Interviewer: The target is an integrase from Methylomonas, possibly just one domain of it: MAIHQDENGIWHVQVQRKGIPRIRRRGFLSKDAAIVFERNYLEKHRAAAGSSGDGRLLSELIELWFVRHGAHLVDGKRQRRELLSIAAELKNPVASRLSRDQFLAYRYGKTRQADTAGLRLFNQAHHGLIAMFNRLRNLREIDYTSPVCDLDLIEL

The starting minibinder is: DDVYDRLLAEVDRLAAKHGLSESEYWKVRGYLSEEGYDLKLALSDEEFYRVGRRLIEEDVRRILRRRQ

A model of the two together, with the target as the first chain:
Amino acid sequence: MAIHQDENGIWHVQVQRKGIPRIRRRGFLSKDAAIVFERNYLEKHRAAAGSSGDGRLLSELIELWFVRHGAHLVDGKRQRRELLSIAAELKNPVASRLSRDQFLAYRYGKTRQADTAGLRLFNQAHHGLIAMFNRLRNLREIDYTSPVCDLDLIEL
Amino acid sequence: DDVYDRLLAEVDRLAAKHGLSESEYWKVRGYLSEEGYDLKLALSDEEFYRVGRRLIEEDVRRILRRRQ
Repeated sequence: MAIHQDENGIWHVQVQRKGIPRIRRRGFLSKDAAIVFERNYLEKHRAAAGSSGDGRLLSELIELWFVRHGAHLVDGKRQRRELLSIAAELKNPVASRLSRDQFLAYRYGKTRQADTAGLRLFNQAHHGLIAMFNRLRNLREIDYTSPVCDLDLIEL
Repeated sequence: DDVYDRLLAEVDRLAAKHGLSESEYWKVRGYLSEEGYDLKLALSDEEFYRVGRRLIEEDVRRILRRRQ
């Protein structure tokens, strides 16, 4: 049983599912608190694991995007260079495993001392990644939604 | 590349002038990137600049009308 109450009335959560790191967490004072924790844990790891079959690197998706779409844009070569630079800064992760937290850490490092021009430059990078992932999904080249696509651009 | 950069500068100017949101700004840049491909193939640099400026202005006008 994933959620159970012990003899002292304290709630426990144990998650044991394929593809998700096992965890046991104790000390919940209510069943609802344990349920919320379980949902958040499963959601966090479902997003990270939901694309485990797609092992392509971010740079490989960028090249596919260029062949299928970017080569036909006025500024496609420039966008390709910018995307590959972003991939290098992120240390070229497996694209399906690029997490919300990883991208937010990257954003913090790039923007912590930025002026307005620097913030707009970061928004250009972020928008480029969103557009690439969305295009590949529309072309049926990937079957997942990157967490990058769910993050808002910085308000200027 | 030189002419396209001049058009991007025009997008930046109009975005500042009319206070475009980031979403609106990227919509205008997206149009220029997509529609400009065929135009750049067919037009001289100066013609591409003139047509590109007109398209940018029309896109911005359309966005401003939708704010109503």

Designer: All structures and changes in binding here are computed, not measured.

Interviewer: What does the swap S33→A do, in the binder's second helix?

Designer: The start has no reliable placement on the target, so S33 has no known partners. Predicted binding is weaker with alanine. The placement stays uncertain, leaving no contacts to explain why, and the start remains our reference.

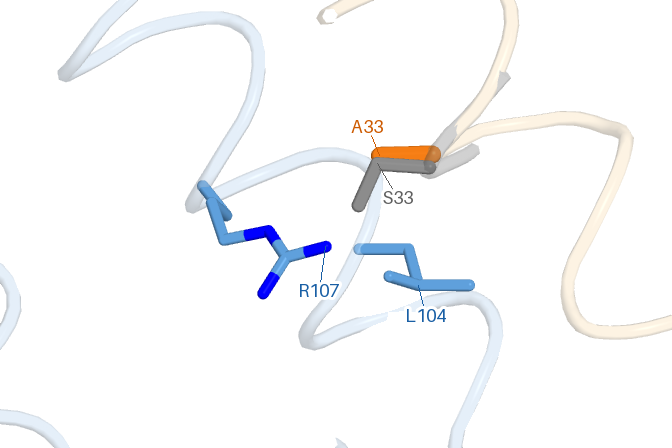
S33→A near target L104 and R107, with the old binder overlaid on the new pose, the old side chain gray, the new orange and target residues blue. Dashes in these pictures mark polar contacts in a single prediction; the text counts only contacts that most of the models share.

Interviewer: And E22→L, in the same helix?

Designer: E22's partners are likewise unknown. Trading its charge for leucine comes out behind in the prediction, again without a dependable pose to interpret.

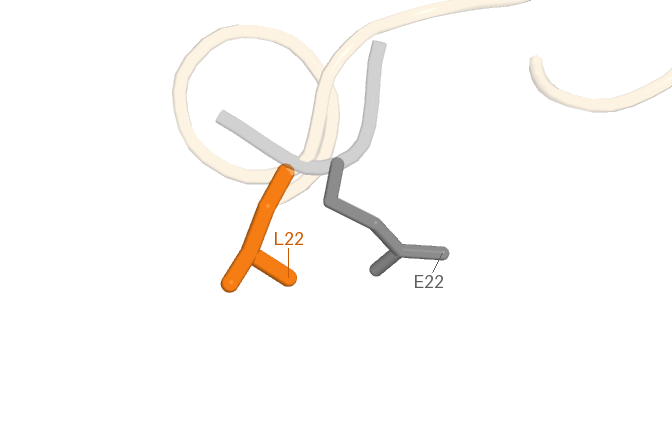
E22→L, with the old binder overlaid on the new pose and no target residue close enough to draw.

Interviewer: How about R29→Q with S33→N?

Designer: Neither second-helix residue has established contacts. The pair is predicted to bind far more tightly and becomes the reference. N33 rests against target L73 and D75, hydrogen-bonding to Q79 and the backbone of V74 and D75. Q29 makes no lasting contact. Asparagine's amide may anchor that target loop, though the swaps aren't separated.

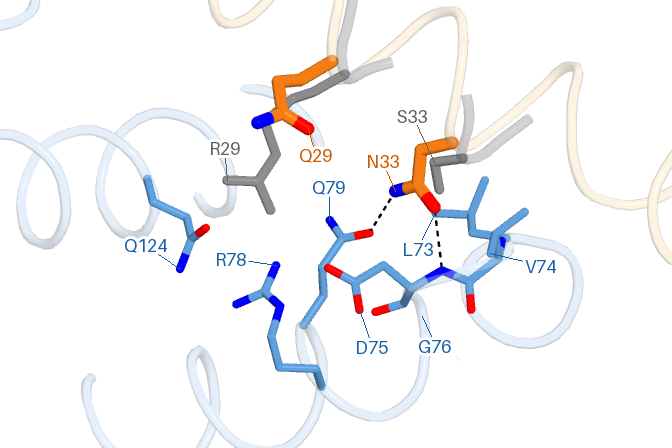
S33→N and R29→Q with target L73, V74, D75, G76, R78, Q79 and Q124.

Interviewer: What happens with G30→E?

Designer: G30, also in the second helix, has no consistent partner. Predicted affinity is higher, so E30 is carried forward. Its carboxylate hydrogen-bonds to target H127, which glycine has no side chain to reach. Glutamate may also steady the helix.

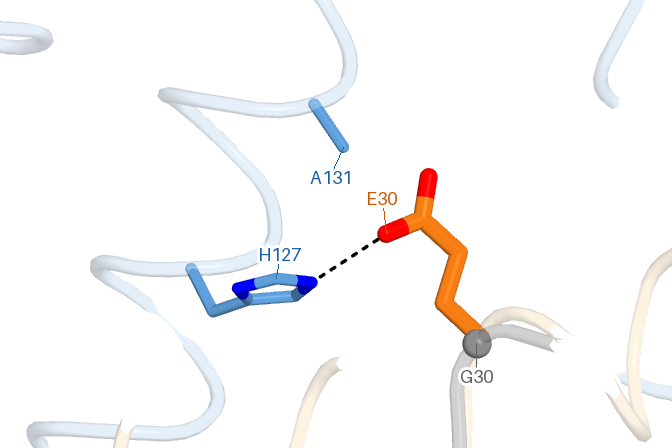
G30→E with target H127 and A131.

Interviewer: And W26→Q?

Designer: W26 lies against R120, N123, Q124 and H127 on a target helix. The predicted effect is strongly negative, and the pose becomes unreliable. In this design, the broad ring probably supplies packing that glutamine can't replace.

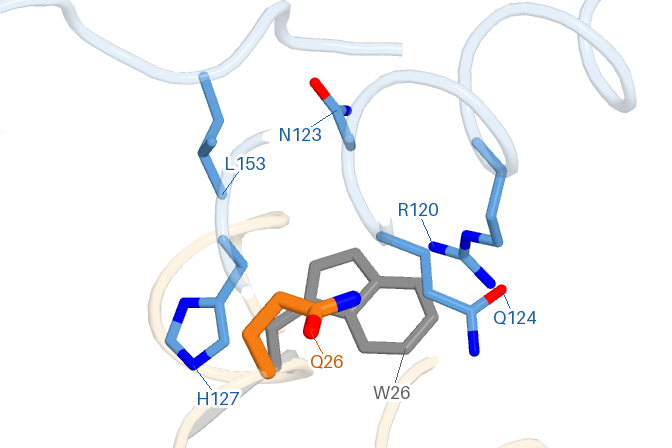
W26→Q overlaid on the earlier pose, with target R120, N123, Q124, H127 and L153.

Interviewer: What about Y4→F with N33→G?

Designer: Y4, in the first helix, leans on target V74 and D75, while N33 bonds to that same loop. Predicted binding is much weaker, with no trustworthy placement. Losing the amide, loosening the helix or removing tyrosine's hydroxyl could each contribute.

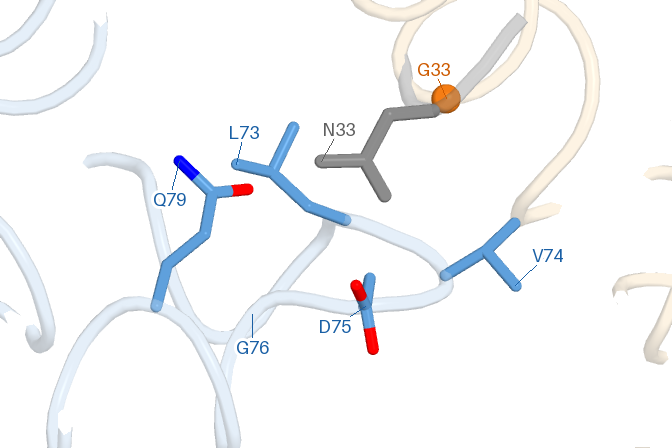
N33→G overlaid on the earlier pose, with target L73, V74, D75, G76 and Q79.

Interviewer: Suppose we combine Y4→D, N33→S and E34→H.

Designer: Besides the loop contacts of Y4 and N33, that involves E34, which touches target H69 and L73 and forms a salt bridge with R135. The design comes out far behind in the prediction and has no settled pose. Aspartate might repel target D75, and histidine lacks the negative charge for R135, but blame can't be assigned.

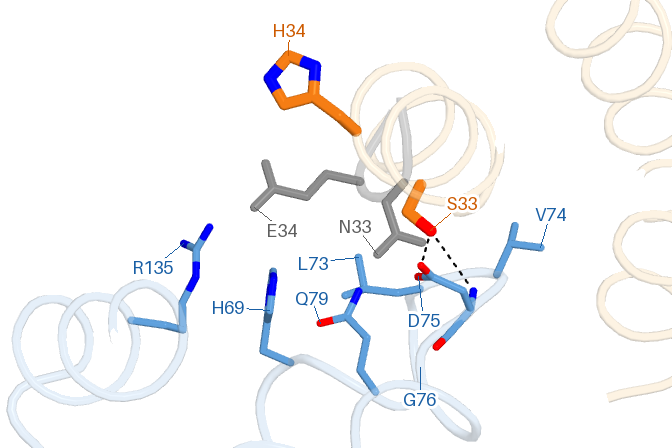
N33→S and E34→H with target H69, L73, V74, D75, G76, Q79 and R135.

Interviewer: How do S21→T, W26→Q and E30→G fare?

Designer: S21, in the binder's loop, grazes target E155. W26 covers the target helix, where E30 bonds to H127. Predicted affinity is far lower, and the pose is uncertain. That fits, since glutamine at 26 and glycine at 30 have each been less favorable individually.

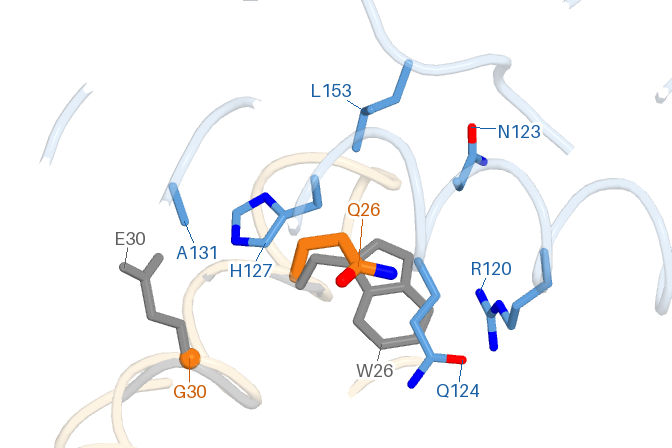
W26→Q and E30→G overlaid on the earlier pose, with target R120, N123, Q124, H127, A131 and L153.

Interviewer: And S23→Y, N33→I and G36→Y?

Designer: All sit in the second helix. S23 brushes target L153 and E155, N33 holds the loop, and G36 just reaches V74. This design is predicted to bind much more weakly, with no clear placement. Isoleucine's side chain can't hydrogen-bond, and either tyrosine might crowd the interface.

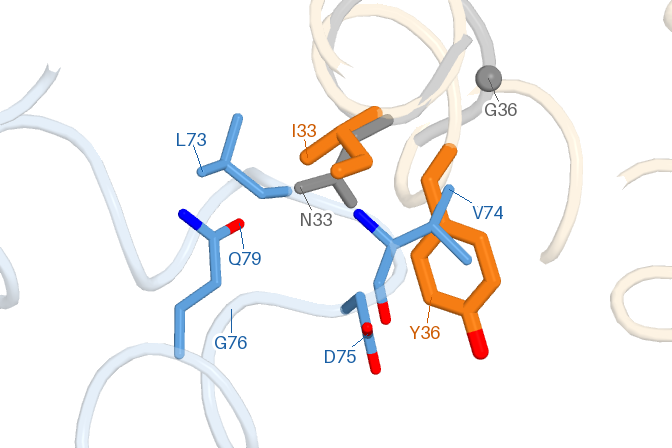
N33→I and G36→Y overlaid on the earlier pose, with target L73, V74, D75, G76 and Q79.

Interviewer: What about S23→R with N33→S?

Designer: Again, S23 skims target L153 and E155, and N33 bonds to the loop and Q79. The pair comes out ahead in the prediction and becomes the reference. S33 keeps the bonds to the target's V74 and D75 backbone and adds one to D75, though Q79 is lost. R23 only grazes L153, and binder K27 now meets target H127. A small hydroxyl seems to suit this loop, but the start also has serine, so context matters and neither swap earns sole credit.

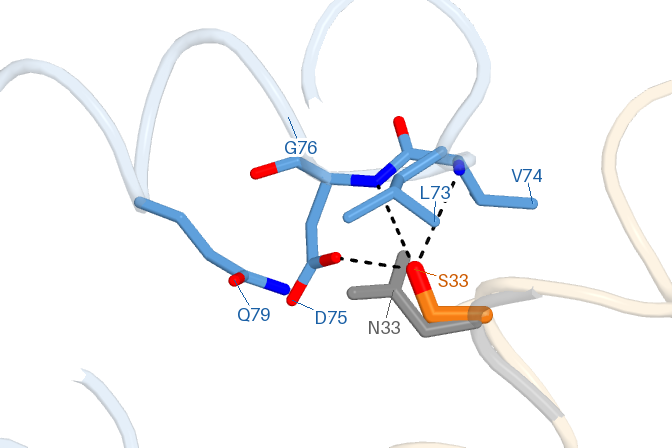
N33→S with target L73, V74, D75, G76 and Q79.

Interviewer: What does W26→Q do in this reference?

Designer: W26 still spans target R120, N123, Q124 and H127. Predicted binding is much weaker, and the placement is again unreliable. This design, too, apparently depends on the ring.

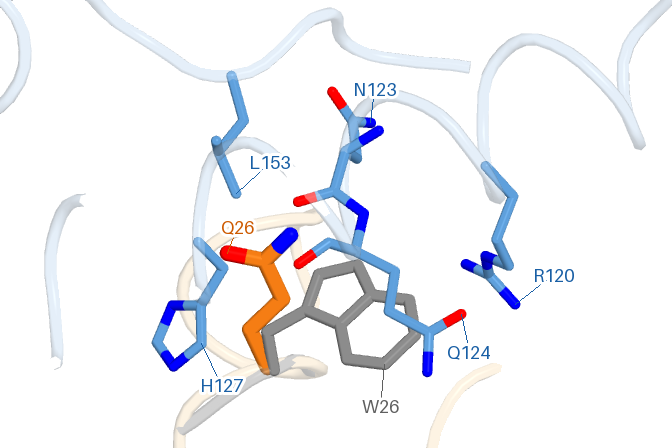
W26→Q overlaid on the earlier pose, with target R120, N123, Q124, H127 and L153.

Interviewer: Take Y25→F, E30→G and Y37→W together.

Designer: Along the second helix, Y25 rests on target R120, E30 bonds to H127, and Y37 nestles against H72, L73 and V74. The predicted effect is heavily negative, leaving no credible pose. Losing E30's bond is a plausible cause, though the missing hydroxyl at 25 or extra bulk at 37 may contribute.

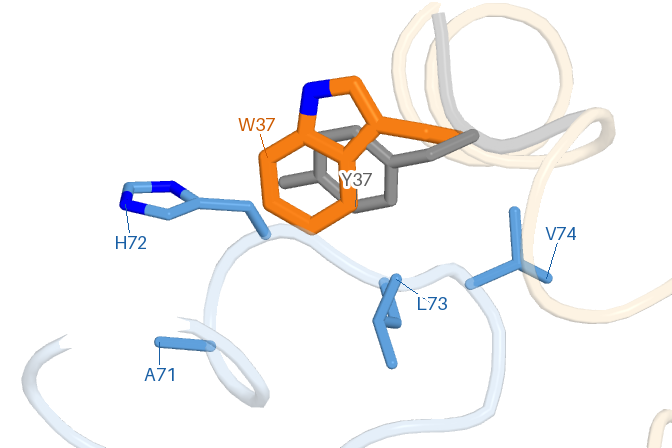
Y37→W with target A71, H72, L73 and V74.

Interviewer: And Y4→V with E34→Y?

Designer: Y4 contacts target V74 and D75, while E34 touches H69 and L73 and pairs with R135. Predicted affinity drops sharply. V4 keeps only V74, and Y34 only L73. Binder E30, S33 and F48 gain packing, but E22 loses its packing on target N123 and E155 and its backbone bond to E155. The new packing apparently can't offset those losses and the broken salt bridge.

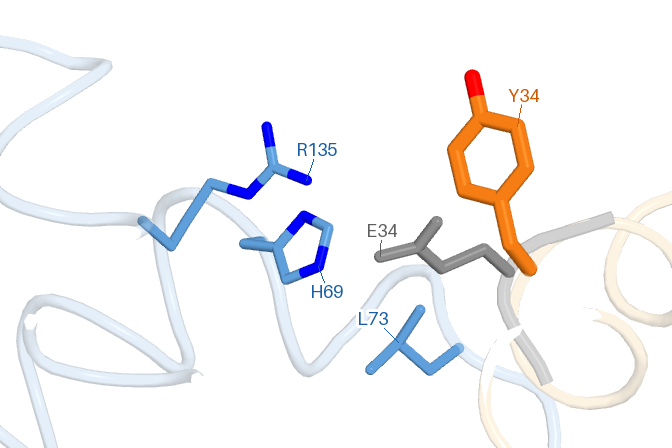
E34→Y with target H69, L73 and R135.

Interviewer: What does S21→T do alone?

Designer: S21 makes only glancing contact with target E155. Predicted binding is essentially unchanged, so the reference stays. Threonine grazes the same residue, suggesting its extra methyl matters little at this edge.

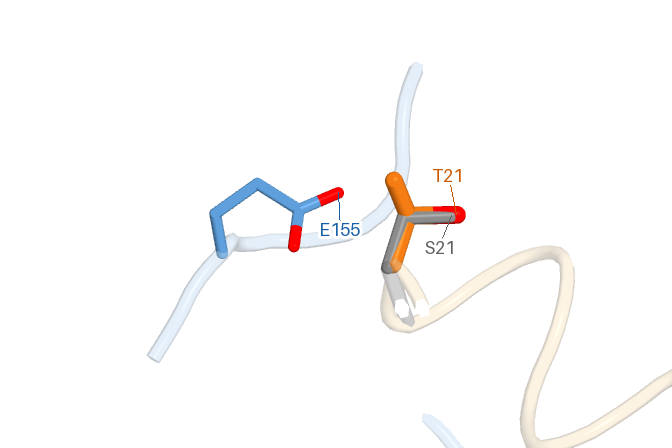
S21→T with target E155.

Interviewer: How about S33→G with K40→N?

Designer: S33 hydrogen-bonds to target V74 and D75, while K40, further along the helix, hardly reaches V74. The pair falls far behind in the prediction, without a dependable pose. Glycine is the likelier culprit, since it removes the hydroxyl and makes the helix more flexible, but it isn't isolated.

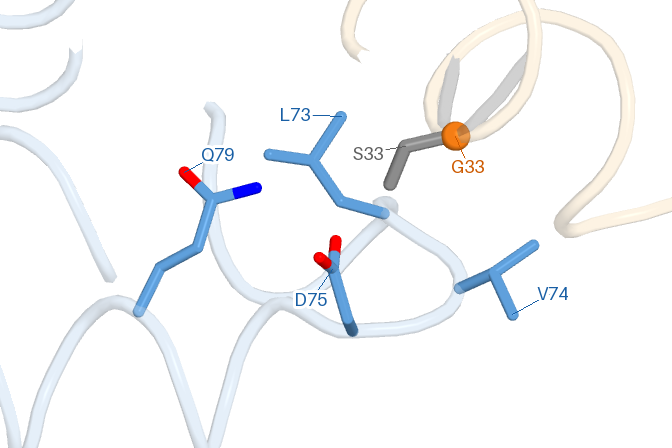
S33→G overlaid on the earlier pose, with target L73, V74, D75 and Q79.

Interviewer: And E22→F with Y25→P?

Designer: E22 forms a salt bridge with target R120, hydrogen-bonds to N123, makes a backbone bond to E155, and lies against L153 and L156. Y25 also leans on R120. Predicted binding is far weaker, and no firm placement remains. Phenylalanine can't replace that charge pairing, and proline probably distorts the helix.

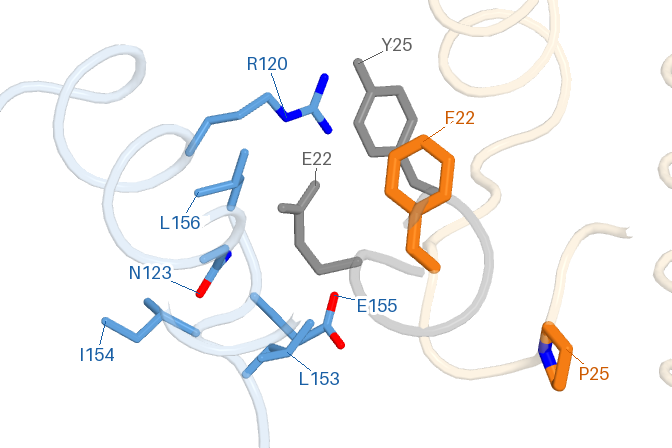
E22→F and Y25→P overlaid on the earlier pose, with target R120, N123, L153, I154, E155 and L156.

Interviewer: What comes of K27→Q, E30→G and E34→R?

Designer: K27 and E30 both meet target H127, and E34 pairs with R135 beside H69 and L73. Predicted affinity is much lower, with the pose in doubt. Arginine at 34 would face another positive charge, while the other swaps may loosen the hold on H127.

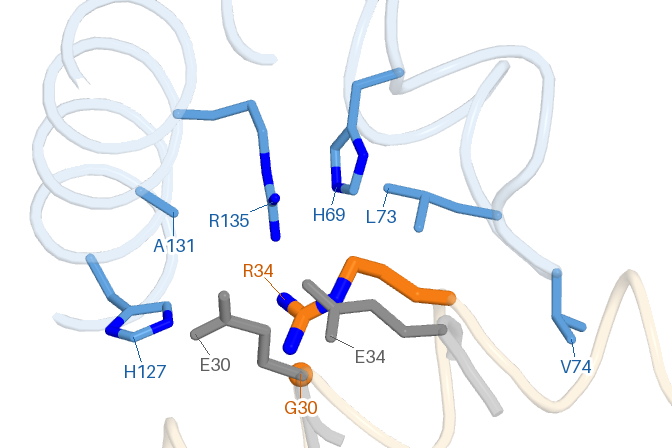
E34→R and E30→G overlaid on the earlier pose, with target H69, L73, V74, H127, A131 and R135.

Interviewer: And Y25→D with W26→N?

Designer: Both rings lie on target R120, with W26 extending to N123, Q124 and H127. The design is predicted to bind far more weakly and has no convincing placement. Two short polar side chains probably leave that surface poorly covered, even if aspartate could attract R120.

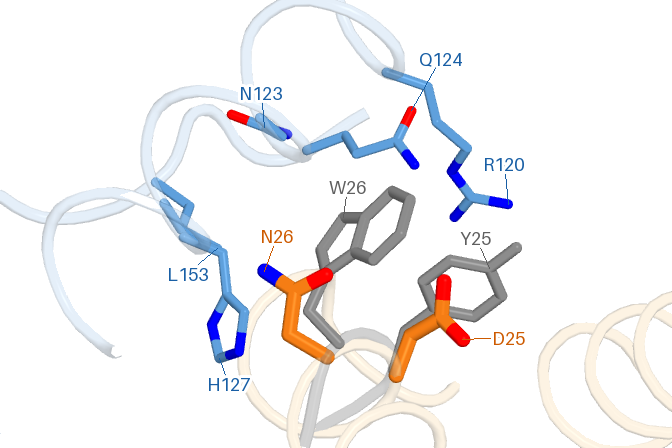
W26→N and Y25→D overlaid on the earlier pose, with target R120, N123, Q124, H127 and L153.

Interviewer: What about K17→E, W26→Q and Q29→R?

Designer: Neither K17, in the first helix, nor Q29 has a steady partner, and W26 covers the target helix from R120 to H127. The predicted effect is positive, making this the reference. Q26 fits against target Q124, H127 and L153, R29 hydrogen-bonds to Q124, and E17 has no persistent contact. Binder D5 gains a salt bridge with target R78, while S33 loses its bond to the D75 backbone. Since W26→Q alone is so unfavorable, its companions evidently matter. R29 may compensate for the missing ring, though an indirect effect of E17 can't be excluded.

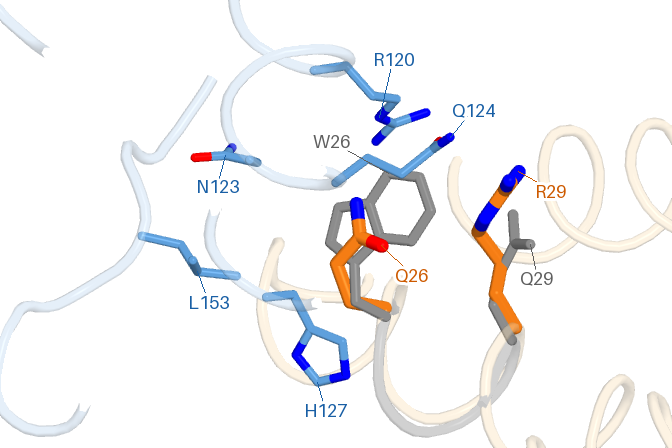
W26→Q and Q29→R with target R120, N123, Q124, H127 and L153.

Interviewer: Which design is best overall?

Designer: That last one, with a confidently modelled interface and far stronger predicted binding than the start. Its net swaps are K17→E, S23→R, W26→Q and G30→E, giving: DDVYDRLLAEVDRLAAEHGLSEREYQKVREYLSEEGYDLKLALSDEEFYRVGRRLIEEDVRRILRRRQ

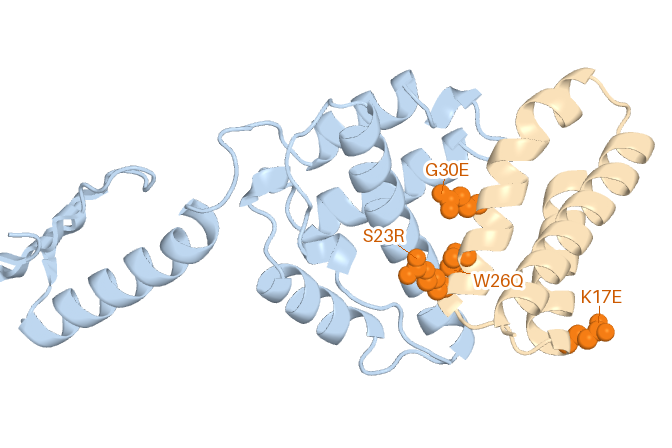
The final complex, with the target pale blue, the binder pale orange and side chains that differ from the start as orange spheres.

Interviewer: So what does this target want from a binder?

Designer: The predictions favor a helix bridging two patches. At the target loop from H72 to D75, they favor a small hydrogen-bonding side chain at binder position 33, serine or asparagine, flanked by tyrosines at 4 and 37. Acidic residues at binder positions 5, 22 and 34 complement the target's R78, R120 and R135.

On the target helix from R120 to H127, they favor binder Y25 and K27, with either tryptophan at 26 or glutamine accompanied by R29 and E17. Glutamate at 30 helps when introduced, although its bond to H127 isn't a steady feature of the final model.

They disfavor glutamine at 26 unaccompanied, glycine at 30, and replacing the glutamate at 22. Designs with glycine or isoleucine at 33, proline at 25, or no acid at 34 also fare poorly, though those swaps appear only in combinations.